# Shaping a helical minibinder against HPr

This site on the phosphocarrier protein HPr from Bacillota posed a mixed chemical problem. Two arginines lay beside exposed methionine, leucine and isoleucine side chains on a largely helical surface, so a binder had to accommodate positive charge while covering nonpolar atoms.

Target sequence: MRNLEVELKNETGLHARPASLFIRESSKYTSDIVVIKDDTEYNGKSIMGILSMGATQGDNLTIRIEGDDENEAYEGLKNLFENDLK

Starting binder, 65 residues: SLEEALEDLELFRSDRRILREGLRAVRRSRLPEETRAELERRLLKAIADTSVEIEEAKRAAAAAQ

In silico complex, binder last:
Amino acid sequence: MRNLEVELKNETGLHARPASLFIRESSKYTSDIVVIKDDTEYNGKSIMGILSMGATQGDNLTIRIEGDDENEAYEGLKNLFENDLK
Amino acid sequence: SLEEALEDLELFRSDRRILREGLRAVRRSRLPEETRAELERRLLKAIADTSVEIEEAKRAAAAAQ
């Protein structure tokens, strides 16, 4: 199990287009991916889950990753937040 | 390069597909009307923007051939 801690720095947060980028990345992996915001869990492979979460700039998220490819998923999502959603 | 243009096109098409799936899910949801309307507006704008990117990537691929 891996936990990735992120702070959303992009102006639009995880709305619409950033959400689609997140779903595309998370869907590459067989690991379970759960996004936690304010102690509420959201399915990290569900576009509806991510959109309903309503994460905005400045929010802190924990991404819980668990499965056979969890290390690859962790690095891929870390890179996404550092490079593609900044 | 042609390879880079084709990779971009594939990524943009994948993004648009995900956004369209999200739009269908929002329309079928039991979310409050105001929330559903706002999400629909954002999704439609993102789909339109991605569609422009797809057309631009198609032109880049054609120019690289």
């Amino acid at each position: 199990m891996r936990n990735l801690e992120v702070e959303l720095k992009n102006e639009t947060g995880l709305h619409a287009r950033p959400a689609s980028l997140f779903i595309r990345e998370s869907s590459k992996y067989t690991s379970d991916i759960v996004v936690i915001k304010d102690d509420t869990e959201y399915n990290g492979k569900s576009i509806m889950g991510i959109l309903s979460m309503g994460a905005t700039q400045g929010d802190n998220l924990t991404i819980r990753i668990e499965g056979d490819d969890e290390n690859e998923a962790y690095e891929g999502l870390k890179n996404l937040f550092e490079n593609d959603l900044k | 390069s042609l390879e880079e243009a084709l990779e971009d096109l594939e990524l943009f098409r994948s993004d648009r597909r995900i956004l369209r799936e999200g739009l269908r899910a929002v329309r079928r949801s039991r979310l409050p009307e105001e929330t559903r309307a706002e999400l629909e507006r954002r999704l439609l704008k993102a789909i339109a923007d991605t569609s422009v990117e797809i057309e631009e990537a198609k032109r880049a691929a054609a120019a690289a051939q």

The binder met the site with two helices and their connecting loop. All structures and outcomes here were computed predictions, not laboratory measurements. Target residues are marked as HPr's, and all others belong to the binder.

## Step 1: I18Q

I18, in helix 1, lay against HPr's S20, I23, R24 and I47. The predicted verdict on I18Q was a greatly impaired binder. No reliable binding arrangement emerged, probably because a polar amide suited this partly nonpolar patch poorly. The starting sequence remained the working design.

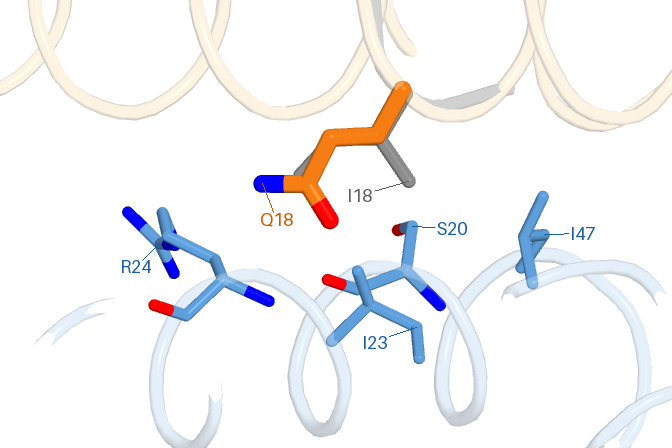
I18Q laid onto the earlier design's pose beside HPr's S20, I23, R24 and I47, with the old side chain gray, the new one orange and target residues blue. Only one of the repeated predictions is pictured each time, with dashes for its possible hydrogen bonds; the description keeps to bonds found in a majority of the models.

## Step 2: L39F and E53D

In helix 2, L39 grazed HPr's L51, and E53 formed a salt bridge with HPr's R17. Predicted affinity after the two swaps turned out higher, and both were kept.

F39 covered HPr's L51 and S52, while D53 preserved the bridge. A46 and T50 gained packing against HPr's R17, although D15 lost its bridge to that arginine and I18 lost contact with HPr's I47. The larger ring plausibly filled spare room, but neither swap was tested alone.

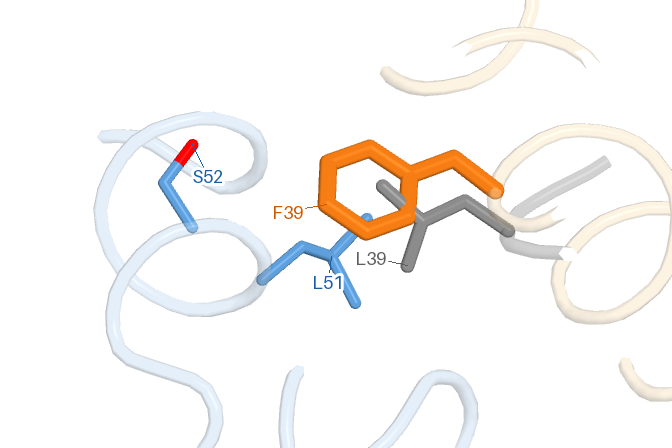
L39F beside HPr's L51 and S52.

## Step 3: D15T and R42L

D15 in helix 1 paired with HPr's R24, and R42 in helix 2 rested on HPr's H15. Together, the swaps seemed to hurt predicted binding severely and were dropped. The binder could not be placed with confidence. Losing the salt bridge was a plausible cause, though R42L may have contributed.

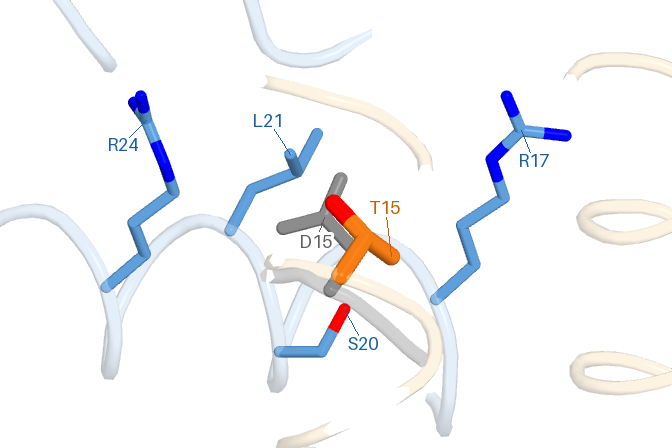
D15T among HPr's R17, S20, L21 and R24.

## Step 4: R42P and L43T

R42 contacted HPr's H15, and its neighbor L43 met HPr's L51. With both swaps present, modelled binding appeared greatly diminished, and neither was retained. No dependable complex was found. Proline may have disrupted helix 2, while threonine offered less nonpolar surface than leucine.

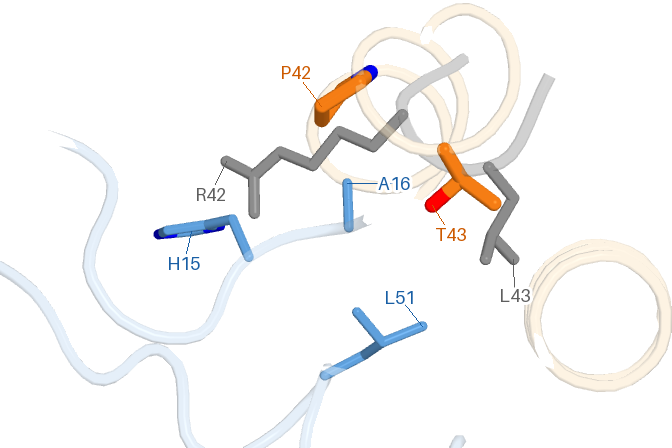
R42P and L43T near HPr's H15, A16 and L51.

## Step 5: L11F

L11, in helix 1, leaned on HPr's R24. Against the working design, the computed outcome of L11F was strongly negative, so leucine stayed.

F11 reached HPr's L21 and R24. D15 traded its bridge to HPr's R24 for one to HPr's R17 and a hydrogen bond to HPr's S20, while T50 lost its packing on HPr's R17. The bulky ring may have unsettled nearby interactions even as it added contact.

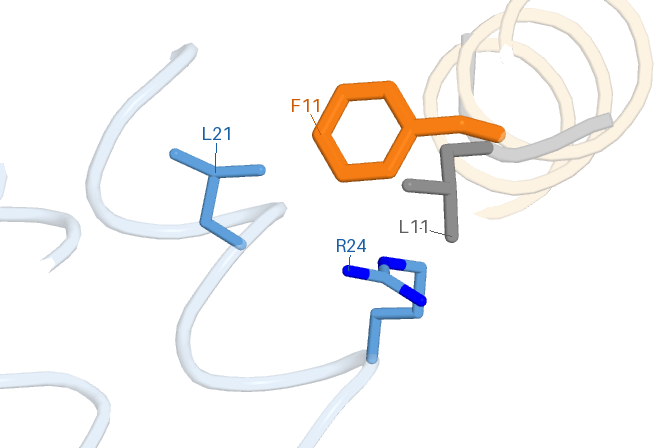
L11F beside HPr's L21 and R24.

## Step 6: L11D and D15Y

L11 and D15 both engaged HPr's R24, through packing and a salt bridge respectively. The call for this pair was that predicted binding went sharply down, and it was discarded. The binder's placement became uncertain. An acid at position 11 apparently could not make up for the changes, which also put a large ring at position 15.

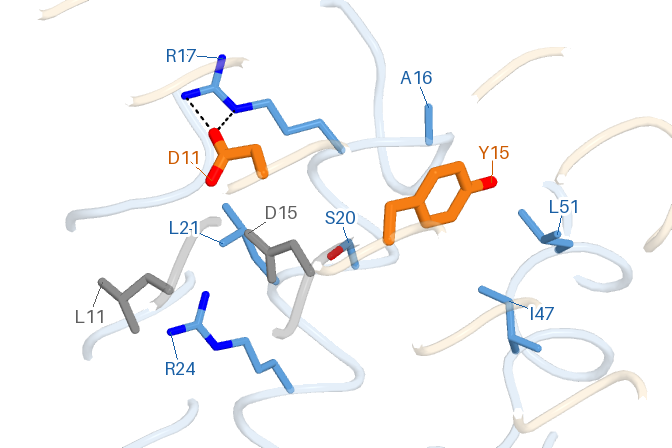
L11D and D15Y with HPr residues including R17, S20, L21 and R24.

## Step 7: I18V and L19T

In helix 1, I18 covered HPr's S20, I23 and R24, and L19 covered HPr's A16 and S20. This variant was predicted to be a severely impaired binder and was set aside. It gave no convincing complex, perhaps because both swaps trimmed nonpolar bulk from adjoining contacts.

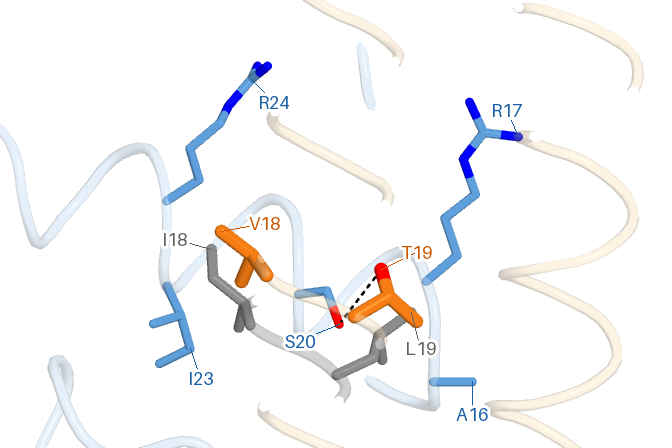
I18V and L19T facing HPr's A16, R17, S20, I23 and R24.

## Step 8: D49Q

D49, in helix 2, only brushed HPr's R17. Computed affinity following D49Q came out lower, so aspartate stayed. Q49 made equally little contact, and T50 lost its packing on that arginine. The acid may have supplied longer-range attraction, although its direct contacts did not explain the result.

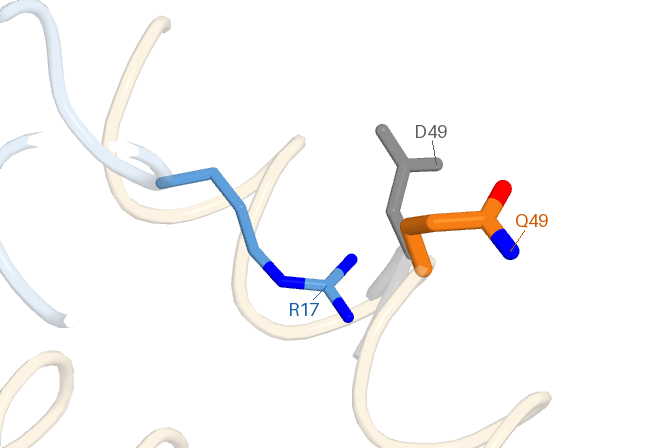
D49Q near HPr's R17.

## Step 9: L31K and L43W

The loop residue L31 sat against HPr's M48, and L43 against HPr's L51. In the prediction, these swaps seemed to hurt binding badly, and the working design stood. No trustworthy pose remained. A charge beside methionine or crowding by tryptophan could each have been responsible.

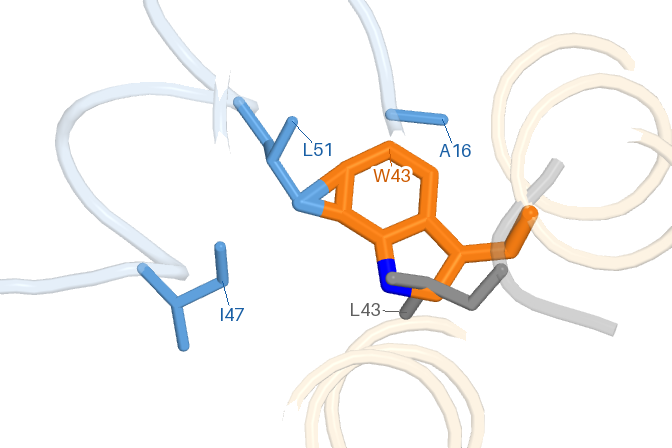
L43W near HPr's A16, I47 and L51.

## Step 10: I18L and T50F

I18 touched HPr's S20, I23 and R24, while T50 in helix 2 both hydrogen-bonded to and lay against HPr's R17. With the pair in place, predicted binding appeared much weaker, and both swaps were dropped. The interface could not be modelled reliably. Phenylalanine removed a bonding hydroxyl and leucine altered the branching, and either may have mattered.

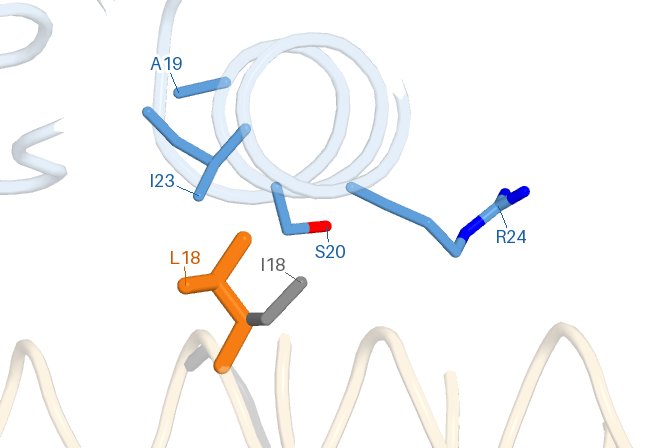
I18L laid onto the earlier design's pose beside HPr's A19, S20, I23 and R24.

## Step 11: R42T

R42 still rested on HPr's H15. Compared with the working design, the computed outcome of R42T was about flat, and arginine stayed. T42 touched HPr's A16 instead. This suggested that arginine was dispensable, and that its removal alone did not explain steps 3 and 4.

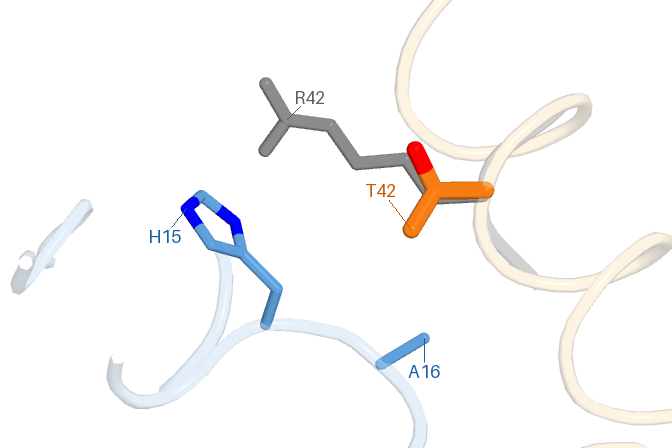
R42T beside HPr's H15 and A16.

## Step 12: L11D and I18R

L11 and I18 both contacted HPr's R24, with I18 also meeting HPr's S20 and I23. The call here was a steep fall in predicted binding, so neither swap was kept. No well-defined complex emerged. R18 would have brought positive charge close to HPr's R24, a likely penalty, though the effect of L11D could not be separated.

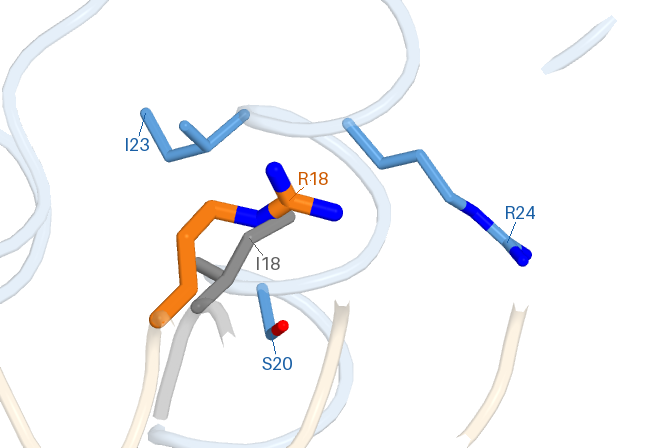
I18R facing HPr's S20, I23 and R24.

## Step 13: L11N

L11 offered HPr's R24 only nonpolar contact. The predicted verdict on L11N was an improved binder, which became the working design. N11 kept the packing and added a hydrogen bond to that arginine. A compact, neutral amide probably suited this spot better than leucine or the larger phenylalanine.

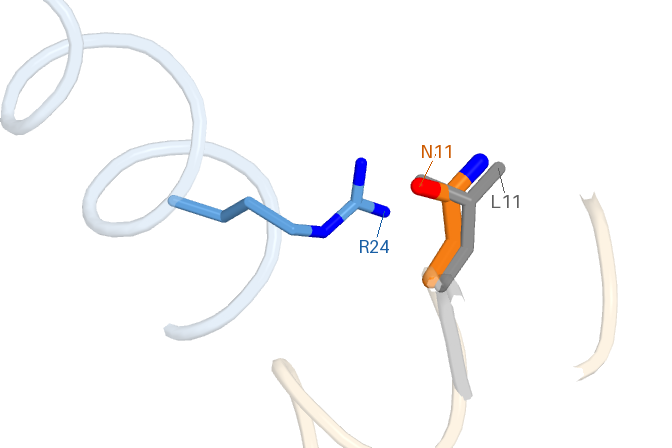
L11N beside HPr's R24.

## Step 14: S14I and R42Q

S14 in helix 1 skimmed HPr's R24, and R42 by now made only faint contact with HPr's A16. Expected affinity after these swaps turned out higher, and both were carried forward. I14 lay against HPr's R24, and Q42 hydrogen-bonded to the backbone of HPr's A16. Either the added packing or the new bond could have helped.

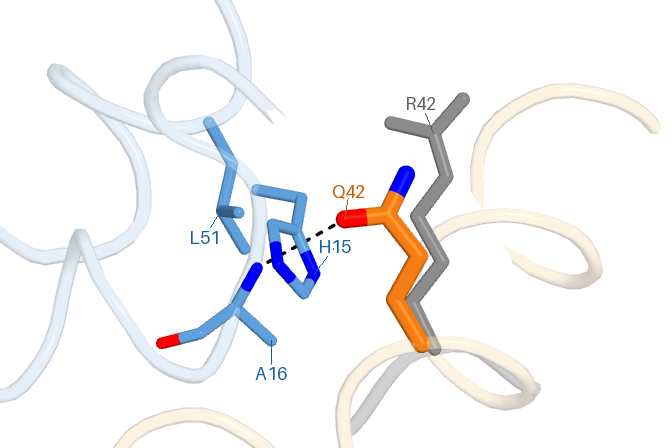
R42Q near HPr's H15, A16 and L51.

## Step 15: D49Q and D53E

D49 lay at the fringe of HPr's R17, and D53 formed a salt bridge with it. The pair seemed neutral for predicted binding and was not adopted.

Q49 remained peripheral and E53 kept the bridge. T50 again lost packing on HPr's R17, but D15 gained both packing and a bridge there. Those gains, or glutamate's longer reach, may have offset the cost of D49Q seen in step 8.

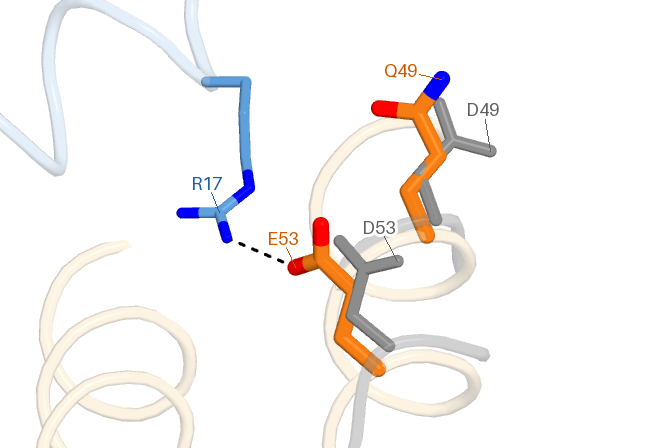
D49Q and D53E around HPr's R17.

## Step 16: L31P and F39L

L31 contacted HPr's M48, and F39 covered HPr's L51 and S52. With these swaps, modelled binding appeared diminished, and both were dropped. P31 made no consistent target contact and L39 scarcely reached HPr's L51, although I18 regained HPr's I47. Reduced nonpolar coverage was the likely cost, consistent with step 2.

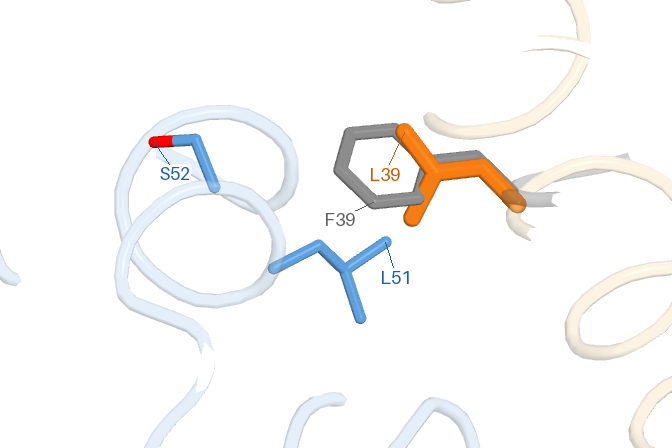
F39L beside HPr's L51 and S52.

## The design with L11N, S14I, L39F, R42Q and E53D

The best design came from step 14. It had a confidently modelled interface and was predicted to bind far better than the start.

Final sequence: SLEEALEDLENFRIDRRILREGLRAVRRSRLPEETRAEFERQLLKAIADTSVDIEEAKRAAAAAQ

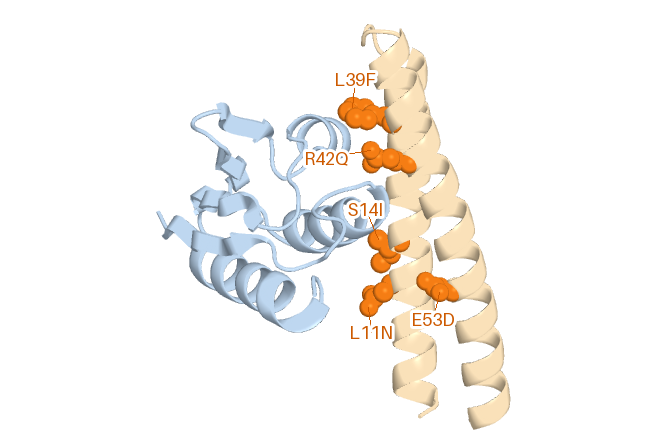
The whole final complex, with HPr pale blue, the binder pale orange and side chains that differ from the start as orange spheres.

## What the predictions favored

Around HPr's R24, the predictions favored an acid at binder position 15, a small neutral amide at 11 and isoleucine at 14. N11's hydrogen bond appeared in step 13 but not in the final model, making it less certain than its packing. Around HPr's R17, they favored T50's hydroxyl and acids at 49 and 53, with A46 alongside. Position 42 tolerated threonine, and glutamine, introduced together with I14, reached HPr's backbone.

Nonpolar side chains carried the rest. I18 and L19 covered the stretch from HPr's A16 to R24, while A25, V26 and L31 gathered around HPr's M48, and F39 and L43 met HPr's L51.

Single swaps argued against glutamine at 18, phenylalanine at 11 and neutralizing D49 alone. Paired swaps, with less certain attribution, argued against replacing D15 or T50, reshaping I18, L19, L31 or L43, shrinking F39, and putting proline in helix 2.